The target is the coat protein from Fiersviridae.

Target sequence: MPLFGNVVINDGATTPVAHTFSPVKIDGDVATYADRSSGVPSKYLLLTAANRDPSGGNGQVSRITFSISCPVVADGTDPTVKAGTVIRSAKFDCTFLLPVSSTLQERKDLRAYVKNYLASSDVTAIVENLEHVY

Starting minibinder: SHLTEEEKIEKMTQDYINLMENALDHHDYLFAKGASKEELKNYQWYIKMHLVVFEAYAEEHGREEALRKIEEYKRQLQERKNQ

Predicted starting complex, target first:
Amino acid sequence: MPLFGNVVINDGATTPVAHTFSPVKIDGDVATYADRSSGVPSKYLLLTAANRDPSGGNGQVSRITFSISCPVVADGTDPTVKAGTVIRSAKFDCTFLLPVSSTLQERKDLRAYVKNYLASSDVTAIVENLEHVY
Amino acid sequence: SHLTEEEKIEKMTQDYINLMENALDHHDYLFAKGASKEELKNYQWYIKMHLVVFEAYAEEHGREEALRKIEEYKRQLQERKNQ
């Protein structure tokens, strides 16, 4: 059972740098974490994790969601936007939909496929270089 | 020379207020420039997440005035979602 504690994740730098996403709050089923090392709230990196237990009805499904948000702040060079304003955020969202009838092996395989696909050179090209699949 | 703990807390509280004010204004700038519904929804989600972080901070440090401002910001965010 994961505790509501620090989550340490390396960034994508040439020499990866560890970032600590420390606990902020659990609100209902959603745990929120933040990398607050910048000391500036607009620059905080945000991480959420949620496990929503299945409700009644056909095909009861656990819904597990994760998100990561990496903001971009204005540096003041655009006079229409105040420096320090978050002008956009790079965002990752995922959802696992896991039937209550799924086996442990089925869930292990799905997680492994996601992990290994995201690590592949195809996803690197799509995400980092904004390329298309042909 | 160094800020007291109370001065650090007050400064951070003000930084969060500035964040919220700037983010709500920037949302309106994006709306006026014709940003897509998806862009606006993502920015609104960002605002909401920072309200969660700010609220946790204000609760931790007993900042009652900030908690009242947070409720106002939540209302203002909801109004923008309804546009």
């Amino acid at each position: 059972m994961p505790l509501f504690g620090n989550v340490v994740i390396n960034d994508g730098a040439t020499t990866p740098v560890a970032h600590t996403f420390s606990p902020v709050k659990i609100d209902g089923d959603v745990a929120t974490y933040a990398d607050r090392s910048s000391g500036v709230p607009s620059k905080y990196l945000l991480l959420t994790a949620a496990n929503r237990d299945p409700s009644g009805g056909n095909g009861q499904v656990s819904r597990i969601t994760f998100s990561i948000s990496c903001p971009v702040v204005a540096d003041g060079t655009d006079p229409t936007v105040k420096a320090g304003t978050v002008i956009r955020s790079a965002k990752f969202d995922c959802t696992f939909l896991l039937p209550v009838s799924s086996t442990l092996q089925e869930r292990k395989d799905l997680r492994a496929y996601v992990k290994n696909y995201l690590a592949s050179s195809d996803v690197t090209a799509i995400v980092e270089n904004l390329e298309h699949v042909y | 020379s160094h800020l007291t703990e109370e001065e650090k807390i007050e400064k951070m509280t003000q930084d969060y207020i500035n964040l919220m004010e700037n983010a709500l204004d920037h949302h309106d700038y994006l709306f006026a420039k014709g940003a897509s519904k998806e862009e606006l929804k993502n920015y609104q989600w960002y605002i909401k997440m920072h309200l969660v972080v700010f609220e946790a901070y204000a609760e931790e440090h007993g900042r009652e005035e900030a908690l009242r401002k947070i409720e106002e910001y939540k209302r203002q965010l909801q109004e923008r979602k309804n546009q």

Nothing was measured in a lab: the structures are predictions, and each effect was judged by computation.

## Step 1: Tyr16→Arg, Asn22→Arg, Tyr29→Leu

In the binder's first helix, Tyr16 rested on target Pro41, Asn22 on target Thr85, and Tyr29 grazed target Thr80. With all three mutated, computed binding went down, and the start remained the running best. Both arginines kept the old contacts, and Arg16 added a hydrogen bond to target Tyr44, but Leu29 made no lasting contact and binder Asp15 and Tyr46 lost interactions. No single mutation could be blamed.

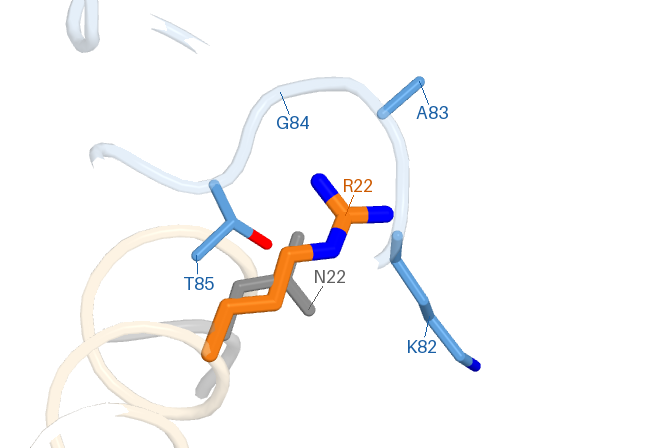
Asn22→Arg near target Lys82 and Thr85, with the old side chain gray, the new one orange and target residues blue. The close-ups each come from a single predicted structure, whose polar contacts are dashed; the description keeps to bonds found in a majority of the models.

## Step 2: Met12→Gln

Binder Met12, also in the first helix, lay against target Pro41. The glutamine variant ranked lower and was dropped. Gln12 still touched the proline and hydrogen-bonded to target Tyr44, while binder Tyr46 lost its hold on target Ser42 and Pro71. A polar amide may suit the proline ring less well than greasy methionine does.

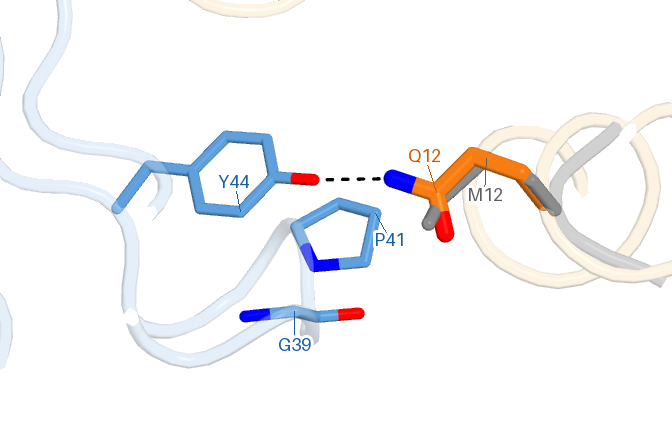
Met12→Gln beside target Gly39, Pro41 and Tyr44.

## Step 3: Asp25→Glu, His26→Tyr

Binder Asp25 had no regular partner, while His26 sat against target Val81, Thr85 and Ile87. Mutating both left the ranking about level, so neither was kept. The longer Glu25 reached target Lys82 for a salt bridge, and Tyr26 covered the same three residues as histidine. Binder Tyr46 lost its hydrogen bond to the target Ser42 backbone, possibly offsetting a gain.

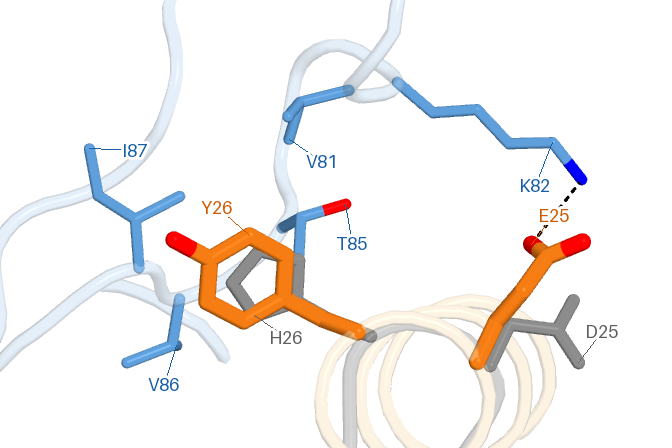
His26→Tyr and Asp25→Glu with target Val81, Lys82, Thr85 and Ile87.

## Step 4: Leu19→Val

Midway along the first helix, binder Leu19 contacted target Pro41 and Ser42. Computed binding hardly moved with valine, and the running best stood. The shorter side chain reached only Ser42. Binder Tyr16 picked up target Tyr44 while binder Tyr46 lost contacts, so the rearrangement may have been an even trade.

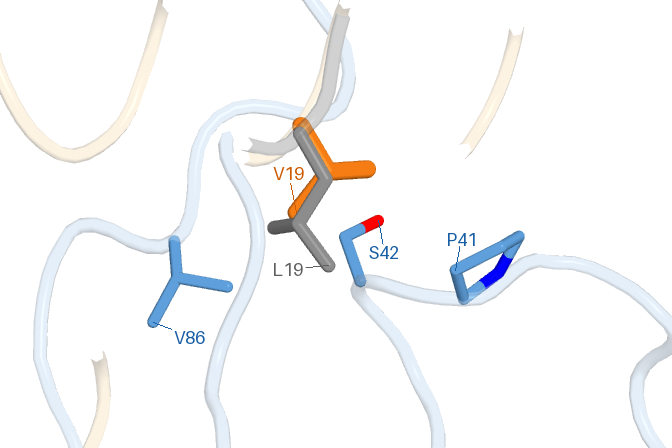
Leu19→Val near target Pro41, Ser42 and Val86.

## Step 5: Asp25→Glu

Binder Asp25, which lacked a stable target contact, was now mutated alone. The change was computed to be neutral and was not retained. Glu25 only brushed target Lys82, which hints that the salt bridge in step 3 had help from the neighboring Tyr26.

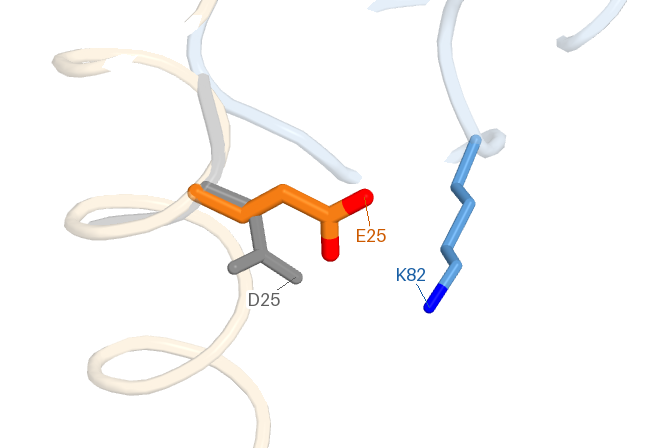
Asp25→Glu with target Lys82.

## Step 6: Glu38→Asp

Glu38, in the binder's second helix, made no consistent contact with the target. The aspartate variant ranked about the same and was set aside. Asp38 found no partner either, and keeping the same charge away from the interface probably changed little.

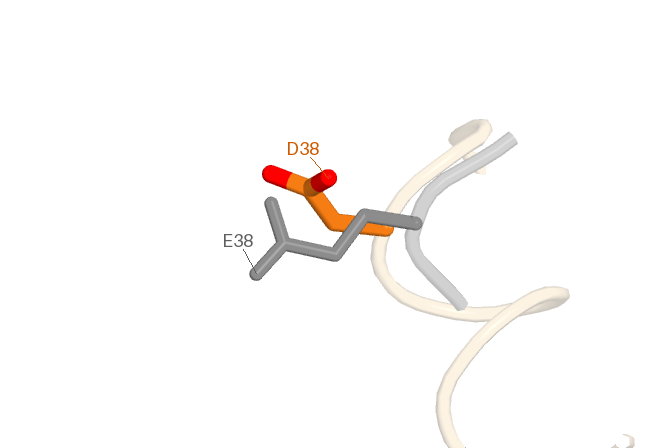
Glu38→Asp, with no target residue near enough to draw.

## Step 7: Met12→Phe, Tyr43→Trp

Binder Met12 touched target Pro41, while Tyr43 in the second helix leaned on target Val86 and hydrogen-bonded to its backbone. This pair was inferior by the score and was discarded. Phe12 reached target Pro41 and Tyr44. Trp43 stayed on Val86 without the hydrogen bond, and binder Asn22 and His26 slipped off target Thr85. Losing the tyrosine hydroxyl is a plausible cause, though neither mutation was isolated.

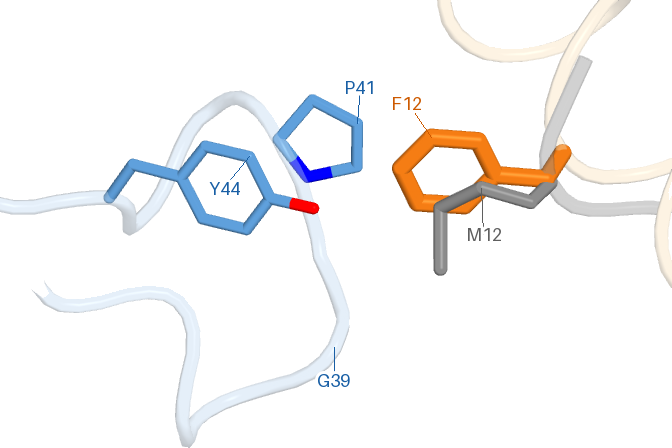
Met12→Phe beside target Gly39, Pro41 and Tyr44.

## Step 8: Met12→Ile, Met49→His

Binder Met12 bordered target Pro41, and Met49 lay across the target's strand residues Thr32 and Thr48. Replacing both made no clear difference to computed binding, so the methionines stayed. Ile12 only skimmed its surroundings, and His49 kept just Thr48. New contacts from binder Trp45 to target Leu46 and Thr48 may have compensated.

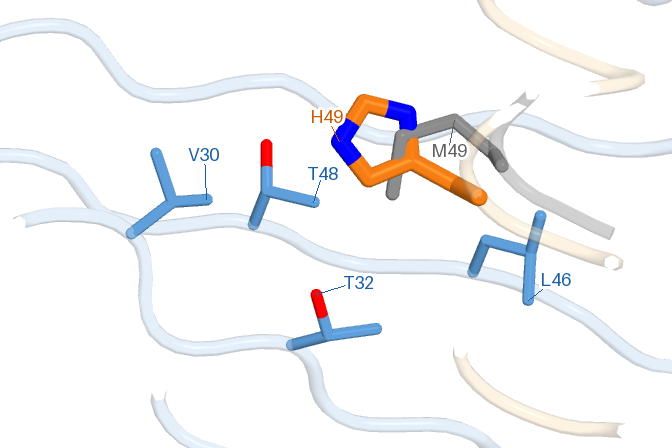
Met49→His with target Val30, Thr32, Leu46 and Thr48.

## Step 9: Leu19→Val, Asp25→Glu, His26→Tyr

This step combined steps 3 and 4, changing binder Leu19 (on target Pro41 and Ser42), the unpartnered Asp25, and His26 (on target Val81, Thr85 and Ile87). Computed binding went up, and the triple mutant became the running best.

Val19 held both of leucine's contacts, Tyr26 held histidine's, and Glu25 formed a salt bridge with target Lys82. Binder Tyr16 also gained target Tyr44, while binder His50 left target Leu46. Since neither half had helped separately, the benefit appears cooperative. Perhaps a smaller residue at 19 let the helix settle with a larger ring two turns along.

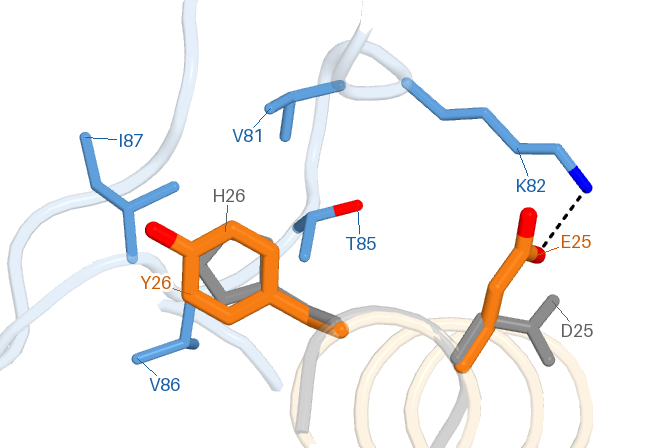
His26→Tyr and Asp25→Glu against target Val81, Lys82, Thr85 and Ile87.

## Step 10: Tyr16→Arg

Binder Tyr16 now lay against both target Pro41 and Tyr44. Arginine was computed to be unfavorable and was not kept. It touched the proline and hydrogen-bonded to Tyr44, but binder Asp15 lost Pro41, as in step 1. A flexible, charged chain seems a poor substitute for a flat ring against these two cyclic side chains.

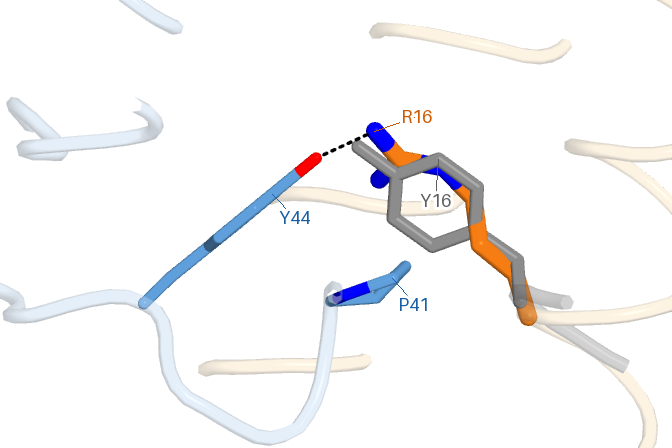
Tyr16→Arg with target Pro41 and Tyr44.

## Step 11: Tyr43→Met

Binder Tyr43 held target Val86 through both packing and a backbone hydrogen bond. Methionine ranked lower, so tyrosine stayed. Met43 made only glancing contact with Val86 and had no hydroxyl to offer its backbone, which likely explains the drop.

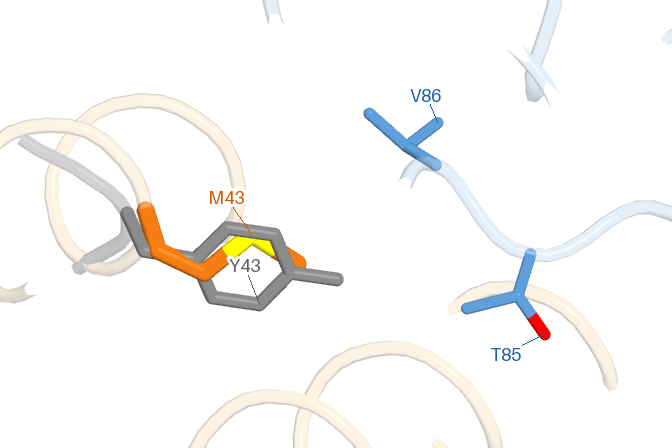
Tyr43→Met near target Thr85 and Val86.

## Step 12: Val19→Leu, Tyr29→His

Binder Val19 contacted target Pro41 and Ser42, and Tyr29 lightly touched target Thr80. Computed binding went down with this pair, leaving the running best unchanged. Both new residues made much the same contacts as the old ones, so contacts do not explain the loss. It fits a role for Val19 in step 9, although His29 could also be responsible.

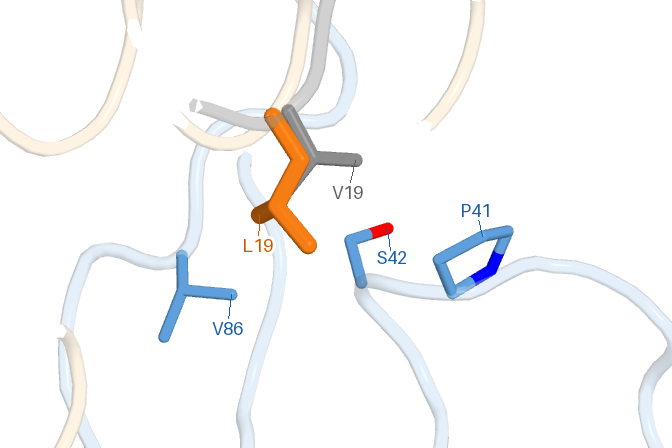
Val19→Leu near target Pro41, Ser42 and Val86.

## Step 13: Tyr16→Phe

This mutation removed only the hydroxyl from binder Tyr16, which sat on target Pro41 and Tyr44. The variant was roughly equivalent by the score and was not adopted. Phe16 kept both contacts. Taken with step 10, that suggests the aromatic ring is what matters here.

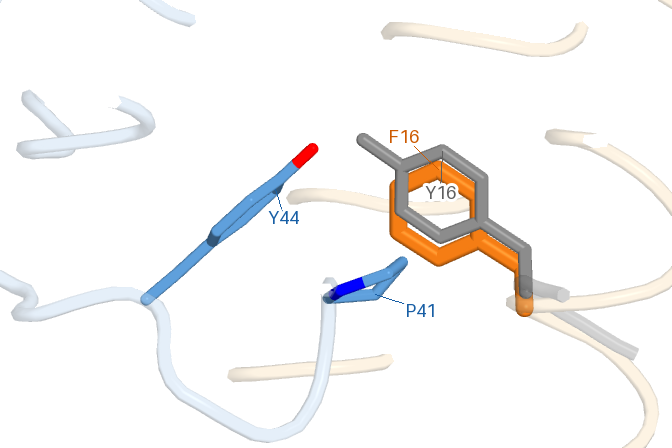
Tyr16→Phe with target Pro41 and Tyr44.

## Step 14: Val52→Tyr, Val53→Trp

In the binder's second helix, Val52 fitted against target Lys25 and Thr32, and Val53 against target Val24 and Tyr44. The double mutant ranked far lower and was rejected. It could not be placed reliably on the target, so there were no new contacts to interpret. Probably one or both aromatics were too bulky for the space the valines had filled.

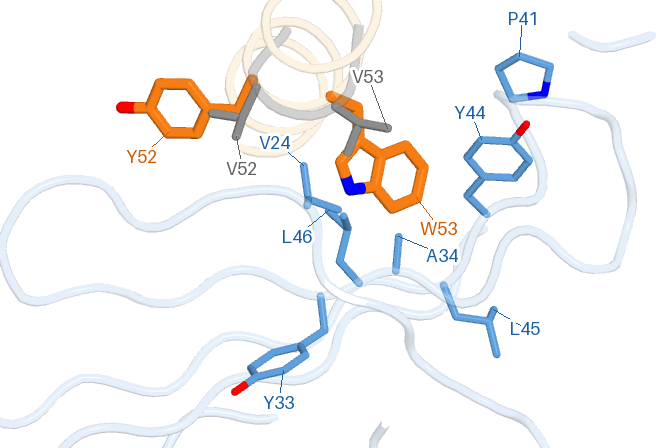
Val53→Trp and Val52→Tyr with target residues including Val24, Tyr44 and Leu46.

## Step 15: Tyr46→Ile, Ala56→Trp

Binder Tyr46 rested on target Val86, and Ala56 just reached target Val24. Computed binding was essentially unchanged, and neither mutation was carried forward. Ile46 touched target Val86, Arg88 and Ser89, while Trp56 met target Val24 and Arg36 and hydrogen-bonded to the Val24 backbone. The extra contacts do not explain the flat result.

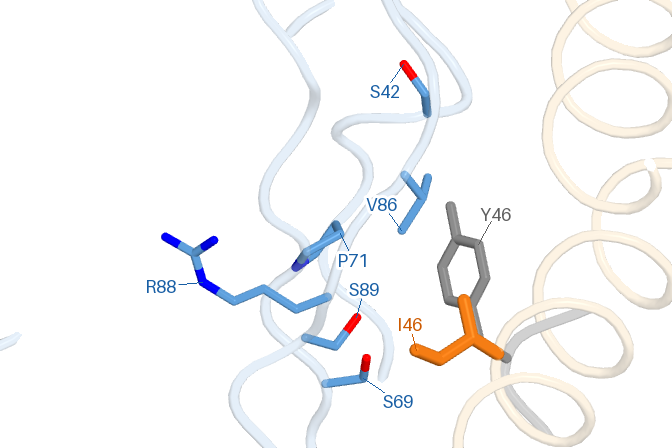
Tyr46→Ile among target residues including Val86, Arg88 and Ser89.

## Step 16: Glu25→Asp, Val52→Ile

Binder Glu25 paired with target Lys82, and Val52 touched target Lys25 and Thr32. The variant ranked alongside the running best without replacing it. Asp25 lost the salt bridge, and Ile52 kept only Thr32. Unless isoleucine masked a loss, that bridge probably contributed little by itself.

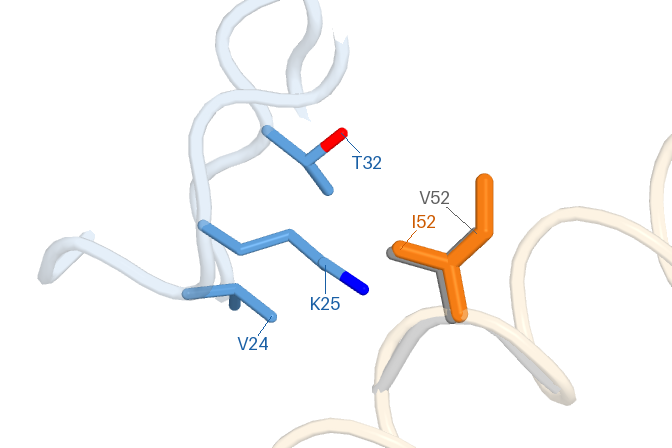
Val52→Ile beside target Val24, Lys25 and Thr32.

## Step 17: Tyr29→His, Tyr43→Glu

Binder Tyr29 grazed target Thr80, and Tyr43 was hydrogen-bonded to target Val86. The pair was computed to be strongly unfavorable and was dropped. His29 settled against target Val81, but Glu43 scarcely reached Val86. Given step 11, swapping the ring for a charge beside a hydrophobic valine is the likelier cause, though His29 also appeared in the lower-ranked step 12.

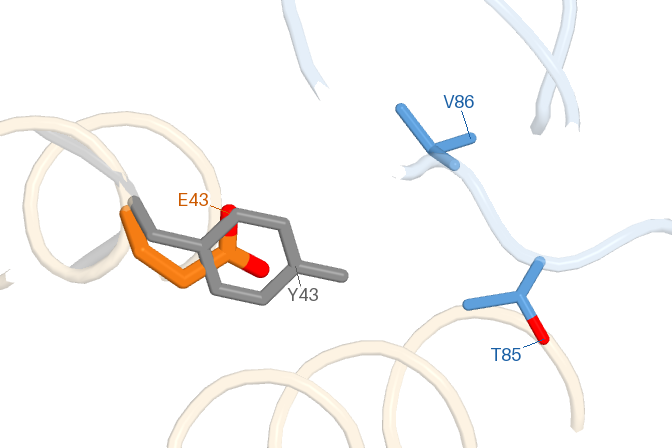
Tyr43→Glu near target Thr85 and Val86.

## Step 18: His50→Ile

Binder His50, in the second helix, lay against target Pro41 at this stage. Isoleucine was superior by the score and joined the running best. Ile50 made only light contact with target Pro41 and Leu46, so added packing is no clear explanation. A nonpolar side chain may simply suit those hydrophobic neighbors better than a polar imidazole.

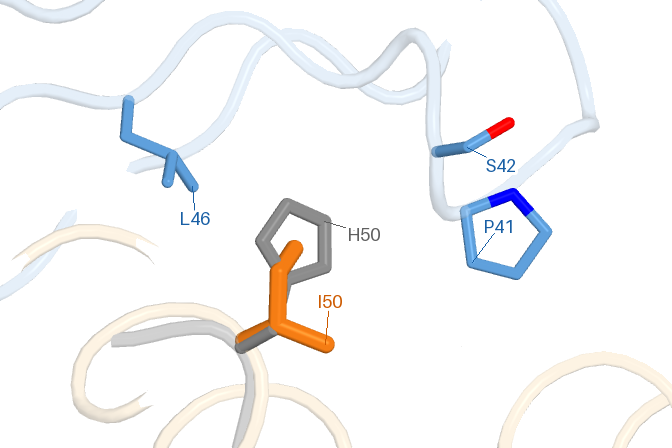
His50→Ile with target Pro41, Ser42 and Leu46.

## Step 19: Met20→Ile, Tyr29→Lys

In the new running best, neither binder Met20 nor Tyr29 touched the target consistently. Computed binding went up when both were mutated, and both changes were kept. Lys29 hydrogen-bonded to the backbone of target Thr80, and binder Tyr46 gained target Leu46. Lysine's long, amine-tipped chain is well suited to reaching a loop carbonyl. Ile20 stayed off the interface but might have helped indirectly, so the credit cannot be assigned.

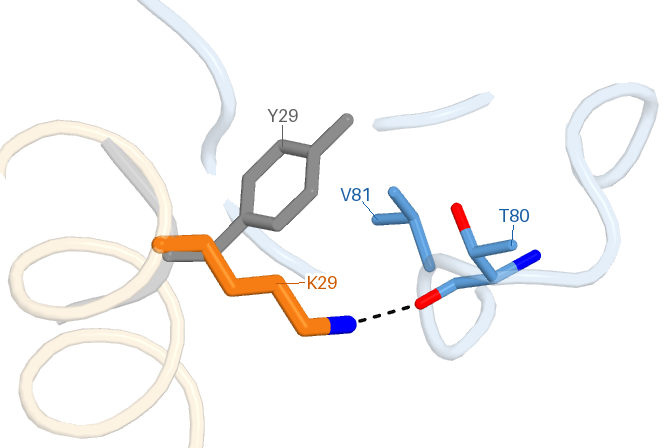
Tyr29→Lys beside target Thr80 and Val81.

## The resulting design

The overall best carried Leu19→Val, Met20→Ile, Asp25→Glu, His26→Tyr, Tyr29→Lys and His50→Ile. It ranked far higher than the start, with a confidently predicted interface.

Final sequence: SHLTEEEKIEKMTQDYINVIENALEYHDKLFAKGASKEELKNYQWYIKMILVVFEAYAEEHGREEALRKIEEYKRQLQERKNQ

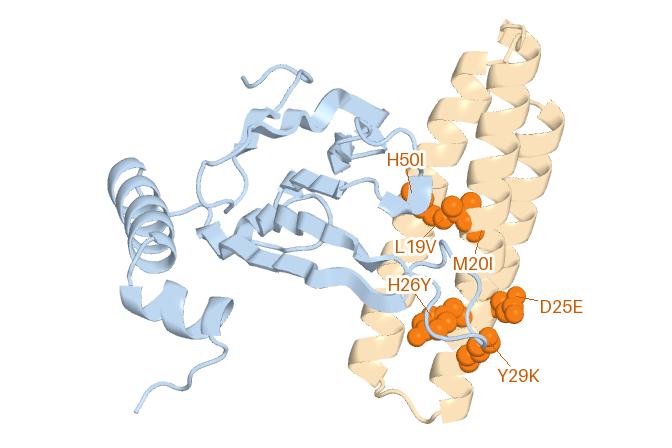
The whole complex, with the target pale blue, the binder pale orange and the mutated side chains as orange spheres.

## What this target wants

Around target Pro41 and Tyr44, the predictions favor nonpolar binder side chains: methionine at 12, an aromatic ring at 16 and isoleucine at 50. Valine at 19 helped in combination with Glu25 and Tyr26. Along the target stretch from Thr80 to Ile87, they favor binder Tyr43, with both its ring and its backbone hydrogen bond, supported by Tyr26 and by Lys29, which was tested only with Ile20. On the target's strands, the modelled interface rests on binder Trp45 (never varied) against Ser67, Ser69 and Lys91, along with binder Met49 and compact hydrophobic residues at 52 and 53. Binder Glu55 and Glu59 pair with target Lys25.

The predictions argue against replacing binder Tyr43, putting large aromatics at both 52 and 53, or using glutamine at 12 or arginine at 16. Those last two each gained a hydrogen bond and still lowered computed binding.